# Designing a minibinder against an SRPBCC domain protein

The target is an SRPBCC domain-containing protein from Ornithinimicrobiaceae.

Target sequence: MPVAAPPGGPIVTTNHTPVDDFTELVVHQQVAAPIADVWAAWTTVEGLVRWWWPHWPDTIYEMEAISGGRWSARSEEGQTGVEGEVVSVDEPHVLELTWRWDSEDSEDAVRVELAEIDGGTSVTVRHRTPSSGQDDYRQGWEFVLGNLQAALEAEAGAEAAT

Starting binder sequence: RRRRHRAAIWSLQGYMNATTMEALGEEDEEELREFLRSLIRELREREEDDENWEELAEELKRRLQEKVEELLARQ

Modelled complex:
Amino acid sequence: MPVAAPPGGPIVTTNHTPVDDFTELVVHQQVAAPIADVWAAWTTVEGLVRWWWPHWPDTIYEMEAISGGRWSARSEEGQTGVEGEVVSVDEPHVLELTWRWDSEDSEDAVRVELAEIDGGTSVTVRHRTPSSGQDDYRQGWEFVLGNLQAALEAEAGAEAAT
Amino acid sequence: RRRRHRAAIWSLQGYMNATTMEALGEEDEEELREFLRSLIRELREREEDDENWEELAEELKRRLQEKVEELLARQ
């Protein structure tokens, strides 16, 4: 892409190589829980089992929350699975993953951002994919993030209600 | 365009949230899971019908929502 300069600057010609279209979906969720609890929910198998696919109790999880580690979730009953690599970790704020559905060639990038807010934690998921179907990805993320919220807040709410 | 069958299956599961599953008795939970498995099989059997895939997926989401409402009403 040539540099758009004020009048008088040289135009730099660049080689434009066609690239696959990528779009970035951004989903937000607030969770009334401490950031350390939200981080653990994302970065441990014990955490993931409570919220990712709880309706498939046979799901096997892997999560090595270090750069170069593996992650996956796979259910035989649900005939579904996803896997990838942990690209980077900046505890307790950032988890970056690659994402590939079983039987599909598309490899996506996912960045999870956590921030402390008044009364809890803000979760932002950025999912970059060359695939179409943004509404399905939005619905999927809203589903699992709603599970995350419910799981962590049920613990806090049960204590407060008693 | 890349196939998005897995994302559609993932979004279909959105009706199986934790609050719903916690509200159901064990037998009703299993009934809902079997119903979802049947819908997923229907989607996978129709994978080659790209022209109608999105319409089918949306119809199955409606059927799943109705099933959830039915089971919750039994409680």

Every structure and every effect described here comes from comparing computer-predicted interfaces, not from measurement.

## The first helix and the target's aromatic surface

Round 1 tests Q13R on the starting design, our first baseline. So here's the deal with this variant: it is predicted to bind the target far worse. The binder's Gln13, in the first helix, hydrogen-bonds to the target's His55 and Trp56 and rests against both, as well as Phe143. With arginine, the model cannot place the binder reliably, so there are no new contacts to read. A longer, charged side chain probably fits poorly among these rings.

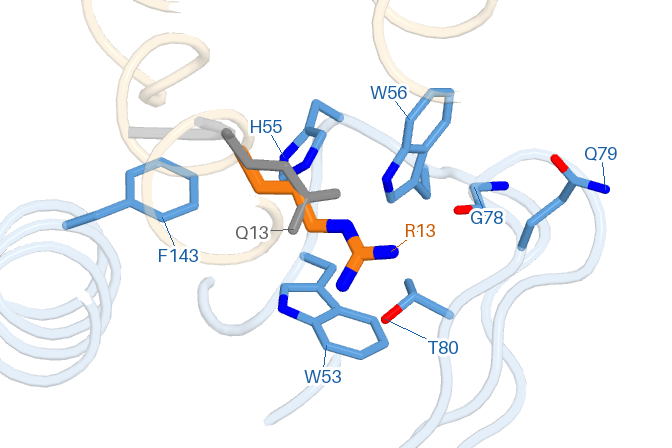
Q13R, overlaid on the earlier pose near the target's His55, Trp56 and Phe143, with the old side chain gray, the new one orange and target residues blue. Each close-up shows one of several predicted models, with close polar atoms joined by dashes; some don't hold up in repeat predictions, and the text doesn't count them.

In round 2, the W10I variant is predicted to lose affinity. The binder's Trp10 fills a hydrophobic pocket formed by the target's Trp52, Trp99, Trp101, Tyr137, Gly140, Trp141 and Val144. Isoleucine reaches only Trp101 and Tyr137 of that pocket, and the whole binder shifts. Hydrophobicity alone seems insufficient without the broad indole ring.

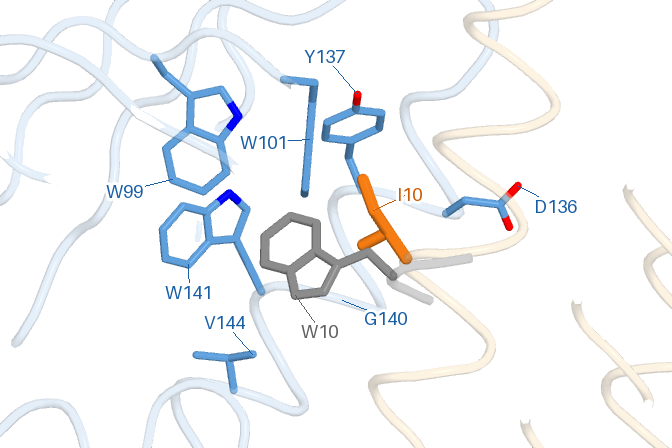
W10I among the target's Trp99, Trp101, Tyr137 and Trp141.

Round 3 makes R41P/K61E, and predicted affinity decreases. The binder's Lys61, in the fourth helix, forms a salt bridge with the target's Asp136 and a hydrogen bond with its Gln139. Glutamate loses both and brings a negative charge toward an acidic patch. Binder position 41 makes no lasting contact either way, but proline could disrupt the third helix, so either mutation may be responsible.

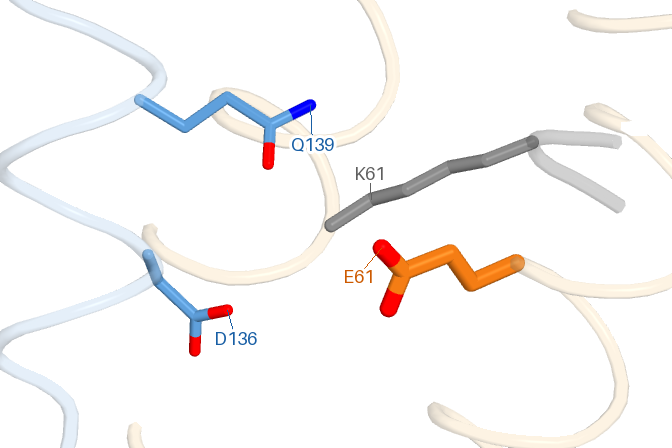
K61E beside the target's Asp136 and Gln139.

Round 4 tries G14S, which is predicted to bind far better. The binder's Gly14 only grazes the target's Phe143, whereas serine sits against the ring. Elsewhere, the binder's Ile40 comes to rest on the target's Gln79. A small side chain probably fills a gap, and replacing glycine may also steady the helix. G14S joins the baseline.

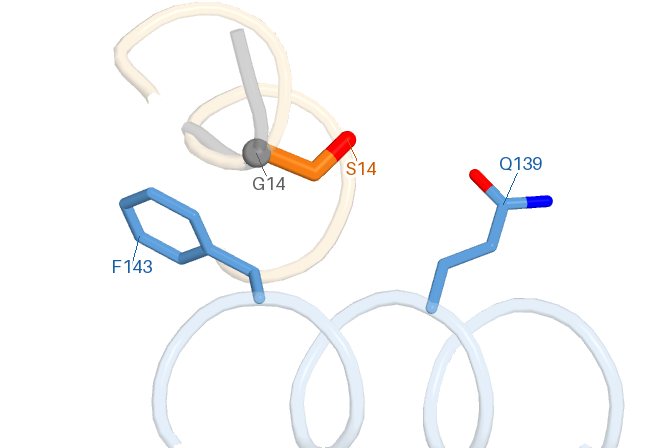
G14S beside the target's Gln139 and Phe143.

In round 5, W10F/R41E is expected to lose affinity. Phenylalanine at binder position 10 touches the same pocket residues as tryptophan, while position 41 only brushes the target's Gln79 before and after. The binder's Ile40 loses its contact with that glutamine. The smaller ring may fill the pocket less completely, which would agree with W10I, but the charge reversal could also contribute.

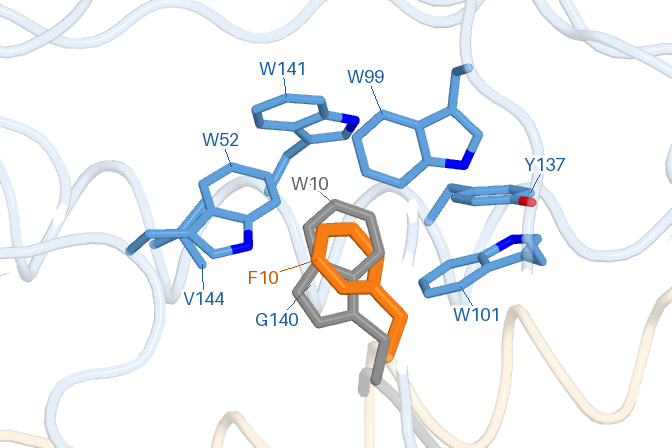
W10F among the target's Trp52, Trp99, Trp101, Tyr137 and Trp141.

Round 6 combines A8N/Q13I, and predicted affinity falls sharply. Binder position 8 stays at the margin of the target's Asp136. Isoleucine at position 13 lies against the target's Trp53, His55, Trp56 and Phe143, but cannot make glutamine's hydrogen bonds. The binder's Arg33 and Arg37 also leave the target's Trp56. Taken with Q13R, this suggests a need for a neutral polar group here, although A8N is not tested separately.

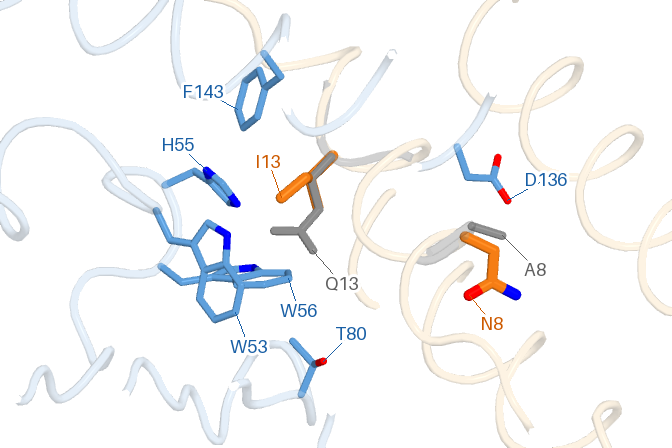
A8N/Q13I with the target's Trp53, His55, Trp56, Asp136 and Phe143.

## The rim of the interface and the N-terminal tail

Round 7 brings A18I/R37V, which is predicted to bind about as well as the baseline. In the binder's second helix, Ile18 reaches the target's Pro54 and Asn147 and makes a backbone hydrogen bond to the latter, where alanine made only glancing contact. Val37 keeps the binder's contact with the target's Trp56 but gives up the salt bridge to Glu77, which the binder's Arg33 takes over. Gains and losses may cancel, and neither mutation is kept.

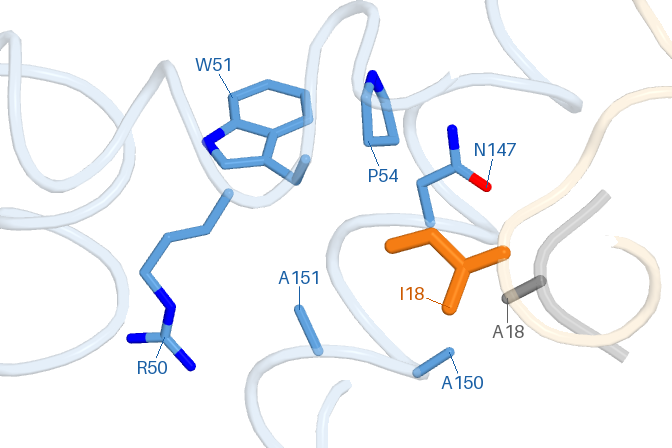
A18I near the target's Pro54, Asn147 and Ala150.

In round 8, the S11A variant is predicted to lose affinity. The binder's Ser11 lies against the target's Asp136 and Gln139 and hydrogen-bonds to the aspartate. Alanine keeps the packing but has no hydroxyl to offer. The binder's Ile40 and Arg44 also slip off the target's Gln79. In this background, the missing hydrogen bond is a plausible cost.

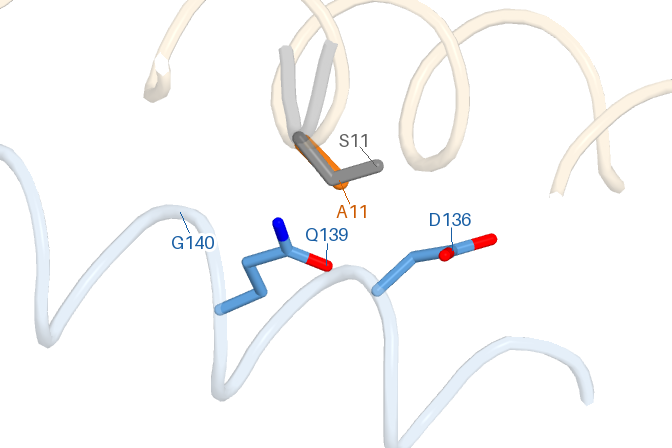
S11A beside the target's Asp136, Gln139 and Gly140.

Round 9 makes R3Q, and computed affinity decreases. Arg3, in the binder's N-terminal tail, only skims the target's Glu104. Glutamine settles against the target's Trp101 and Ser131 and hydrogen-bonds to its Ser106, Asp108, Thr129 and Tyr137. These new contacts do not explain the loss, a reminder that a busier interface need not be a better one.

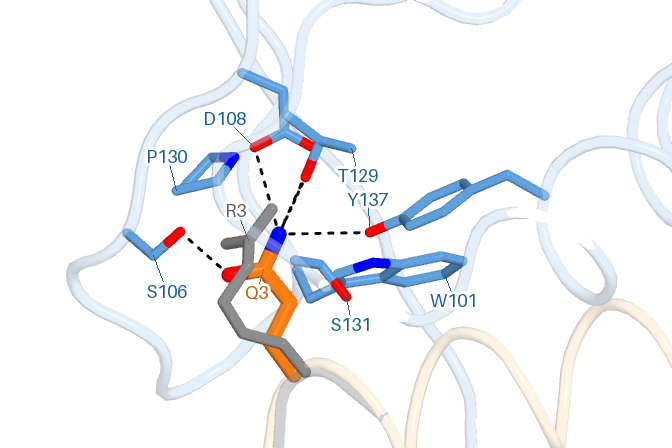
R3Q near the target's Trp101, Ser106, Asp108, Thr129, Ser131 and Tyr137.

Round 10 tests R2L/A8M, and the prediction is weaker binding. The binder's Arg2 has no stable partner, and leucine merely brushes the target's Glu104. Methionine at binder position 8, like alanine, hardly meets the target's Asp136. Neither hydrophobic side chain finds a surface to cover, though the contacts offer no clear cause for the decline.

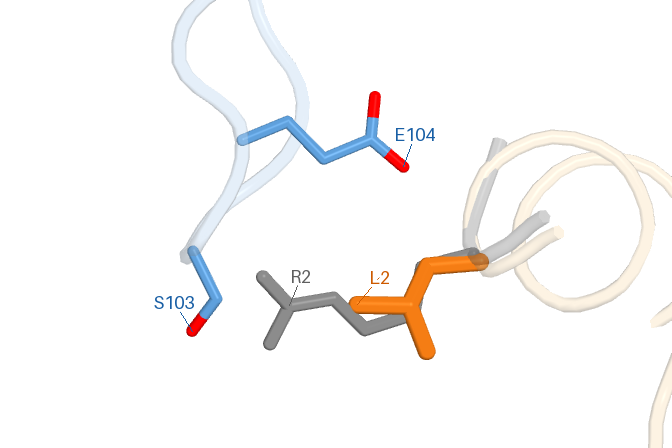
R2L near the target's Ser103 and Glu104.

In round 11, A8L/M16L is expected to keep the baseline's affinity. Binder position 8 remains peripheral, and leucine at position 16, in the loop after the first helix, covers the target's His55 as methionine does. Elsewhere, the binder's Ser14 gains a hydrogen bond to the target's Gln139, while its Arg37 loses the salt bridge to the target's Glu77. Leucine looks like an adequate substitute of similar size, but the baseline is unchanged.

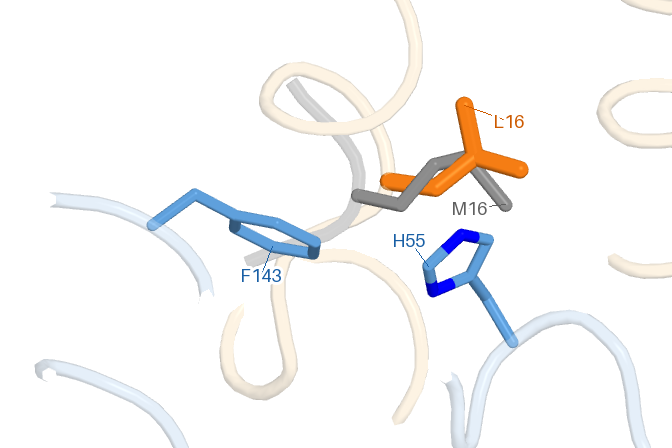
M16L beside the target's His55 and Phe143.

## Along the face of the first helix

Round 12 makes S14D, and predicted affinity drops steeply. The binder's Ser14 rests on the target's Phe143, but aspartate leaves that ring and contacts the target's Gln139. A carboxylate is probably a poor match for an aromatic face, especially with the target's acidic Glu142 nearby.

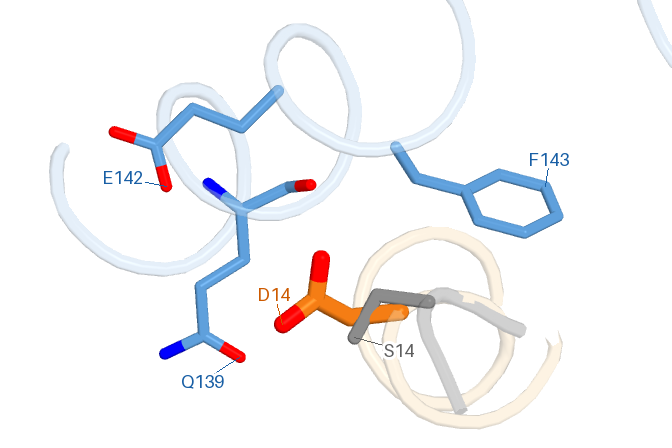
S14D near the target's Gln139, Glu142 and Phe143.

Round 13 tries S14W/I40H, which is predicted to bind far worse. Tryptophan at binder position 14 spreads over the target's Gln139, Glu142 and Phe143. Histidine at position 40 trades packing on the target's Gln79 for contact with Trp56 and a hydrogen bond to the Gly78 backbone. Meanwhile, the hydrogen bond from the binder's Gln13 to the target's Trp56 gives way to one with Trp53. Added bulk may disturb the helix's fit, but we cannot separate the mutations.

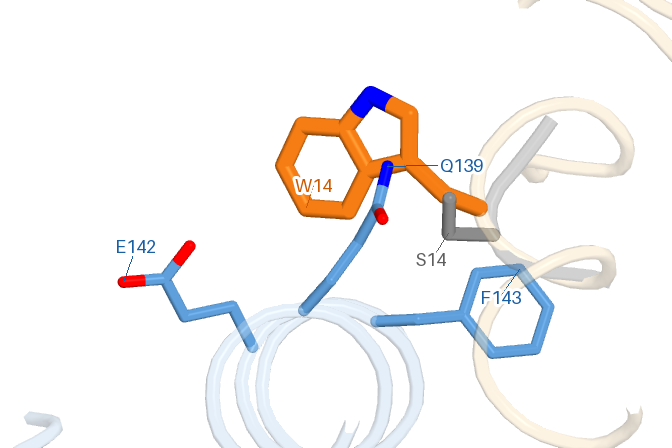
S14W beside the target's Gln139, Glu142 and Phe143.

In round 14, the R6G variant is predicted to gain affinity. Arg6, near the start of the binder's first helix, leans on the target's Trp101 and Glu104. Glycine gives up that packing, but the binder's backbone now hydrogen-bonds to the target's Glu104 at both Gly6 and His5. Removing a long side chain may let the main chain approach more closely. The baseline now carries R6G/G14S.

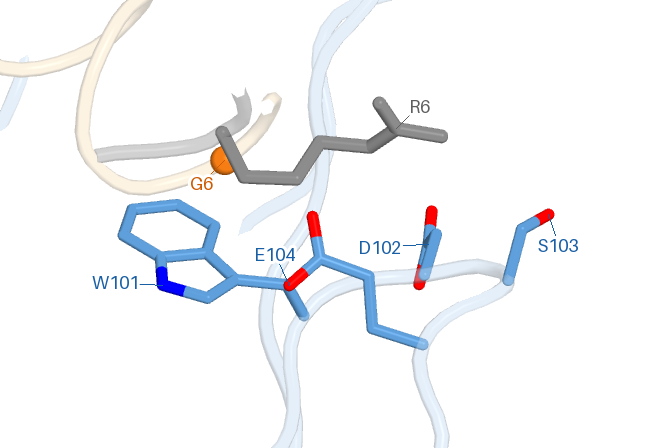
R6G near the target's Trp101, Asp102, Ser103 and Glu104.

Round 15 makes I9K, and modelled affinity decreases greatly. The binder's Ile9 lightly touches the target's Gly78, Gln79 and Thr80. Lysine hydrogen-bonds to the backbone of Gln79, while the binder's Arg37 loses its own hydrogen bond to that residue. One bond may be poor compensation for placing a charge in a partly enclosed spot near the binder's arginines.

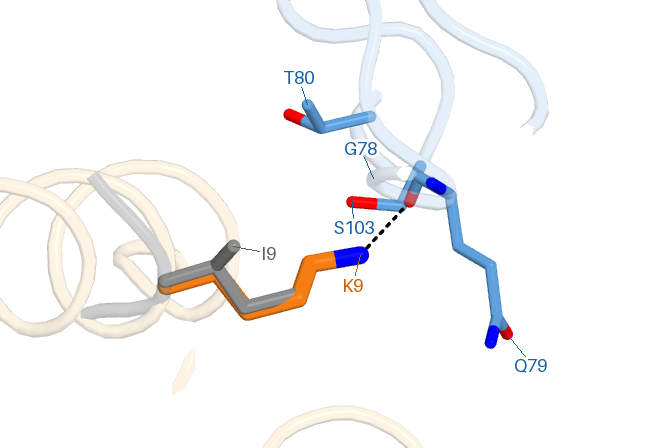
I9K beside the target's Gly78, Gln79 and Thr80.

## The tail, the loop and the third helix

Round 16 tests R3A/R41Y, and predicted binding is about the same. The binder's Arg3 has no consistent contact in this baseline, whereas alanine lies against the target's Glu104. The binder's His5 loses its backbone hydrogen bond to that glutamate, perhaps offsetting the gain. Tyrosine at binder position 41 only grazes the target's Gln79, as arginine does. Neither mutation is retained.

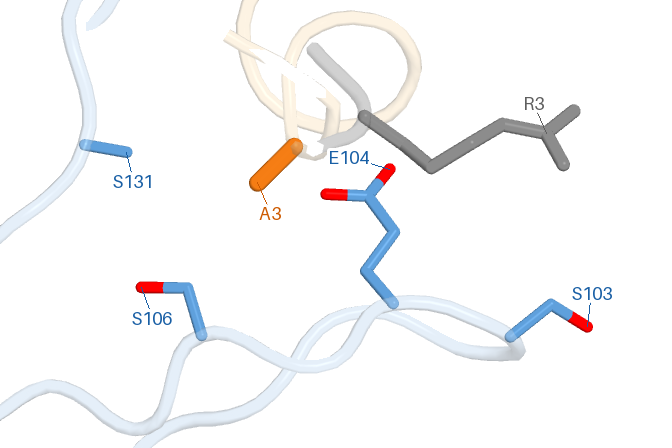
R3A near the target's Ser103, Glu104, Ser106 and Ser131.

In round 17, R4N/S11A is expected to gain affinity. The binder's Arg4 scarcely reaches the target's Glu104, but asparagine sits against it and hydrogen-bonds to the target's Ser131. The binder's Arg2 and Arg3 now make backbone hydrogen bonds to the target's Ser132, although Gly6 loses its bond to the target's Glu104. Binder Ala11 again gives up the hydrogen bond to the target's Asp136.

Since S11A alone was unfavorable in round 8, the anchored tail is the likelier source of the gain. However, the background has changed since then, and R4N is never tested alone. Both mutations enter the baseline.

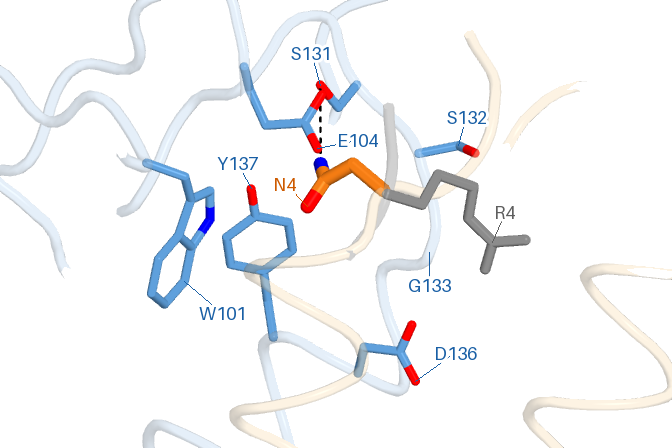
R4N near the target's Glu104, Ser131, Ser132 and Gly133.

Round 18 makes M16A, and predicted affinity decreases. Alanine still touches the target's His55, but the binder's Gln13 no longer packs against that ring. New hydrogen bonds from binder positions 11, 14 and 15 to the target's Gln139 do not make up the difference. Given that leucine appeared tolerated, position 16 probably needs enough hydrophobic bulk to cover the histidine.

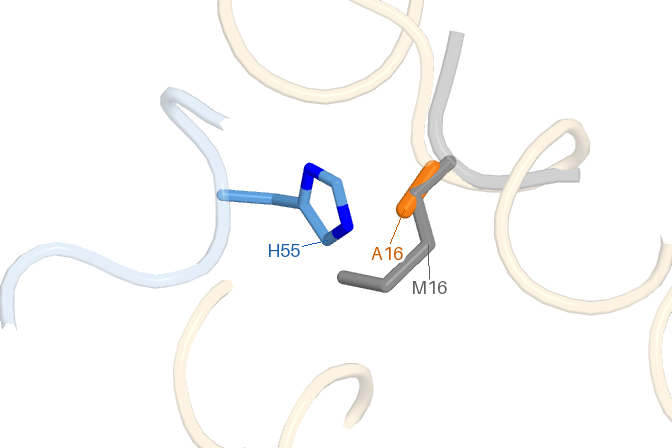
M16A beside the target's His55.

Round 19 tests E42A, which is predicted to bind worse. Position 42, in the binder's third helix, has no persistent target contact as either residue. The binder's Gln13 does lose its packing against the target's Trp56, so the effect may be indirect, but the contacts do not establish why.

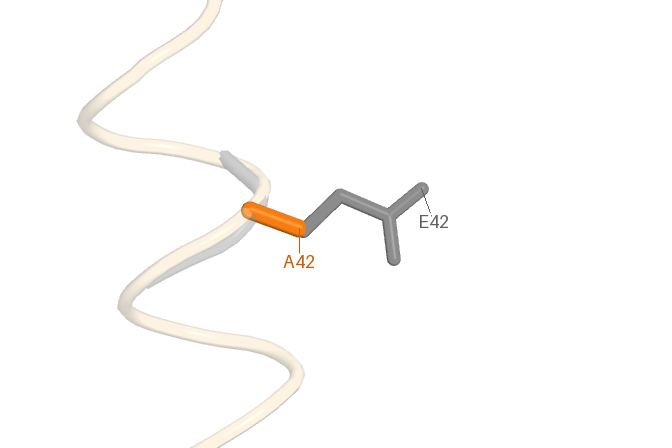
E42A, with no target residue close enough to be drawn.

## The interface as a whole

The best design carries R4N/R6G/S11A/G14S. Its interface is modelled with confidence, and it is predicted to bind far better than the starting design.

Final binder sequence: RRRNHGAAIWALQSYMNATTMEALGEEDEEELREFLRSLIRELREREEDDENWEELAEELKRRLQEKVEELLARQ

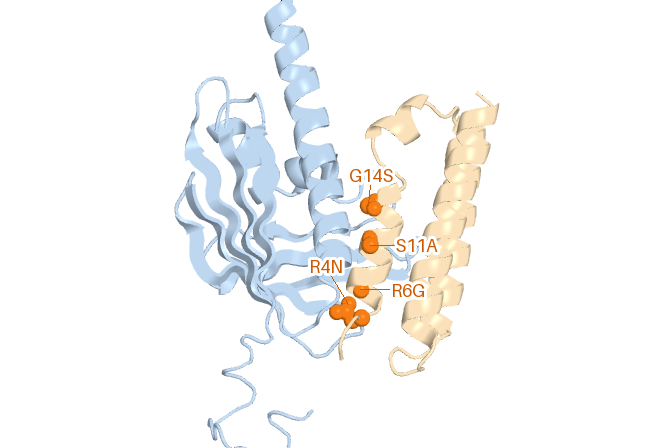
The final complex, with the target pale blue, the binder pale orange and the side chains that differ from the start as orange spheres.

The predictions favor a binder whose first helix carries the interface. Position 10 calls for a large aromatic side chain, with tryptophan the best of those tried, to fill the target's pocket around Trp99, Trp101, Tyr137 and Trp141. Position 13 favors glutamine, which hydrogen-bonds to the target's His55 and Trp56. Position 14 favors a small, neutral serine against the target's Phe143, and position 16 a sizeable hydrophobic residue over the target's His55.

Around this core, the models favor glycine at binder position 6 and a tail that follows the target's Glu104, Ser131 and Ser132, seen with Asn4 and Ala11 together. The binder's Arg37 and Lys61 complement the target's Glu77 and Asp136, though neither is mutated alone and Arg37 appears replaceable.

The predictions argue against shrinking the side chain at binder position 10 or cutting position 16 to alanine, and against lysine at 9, arginine at 13 or aspartate at 14. With less certainty, because the evidence comes from paired mutations, they also disfavor isoleucine at 13, a bulky ring at 14 and an acid at 61.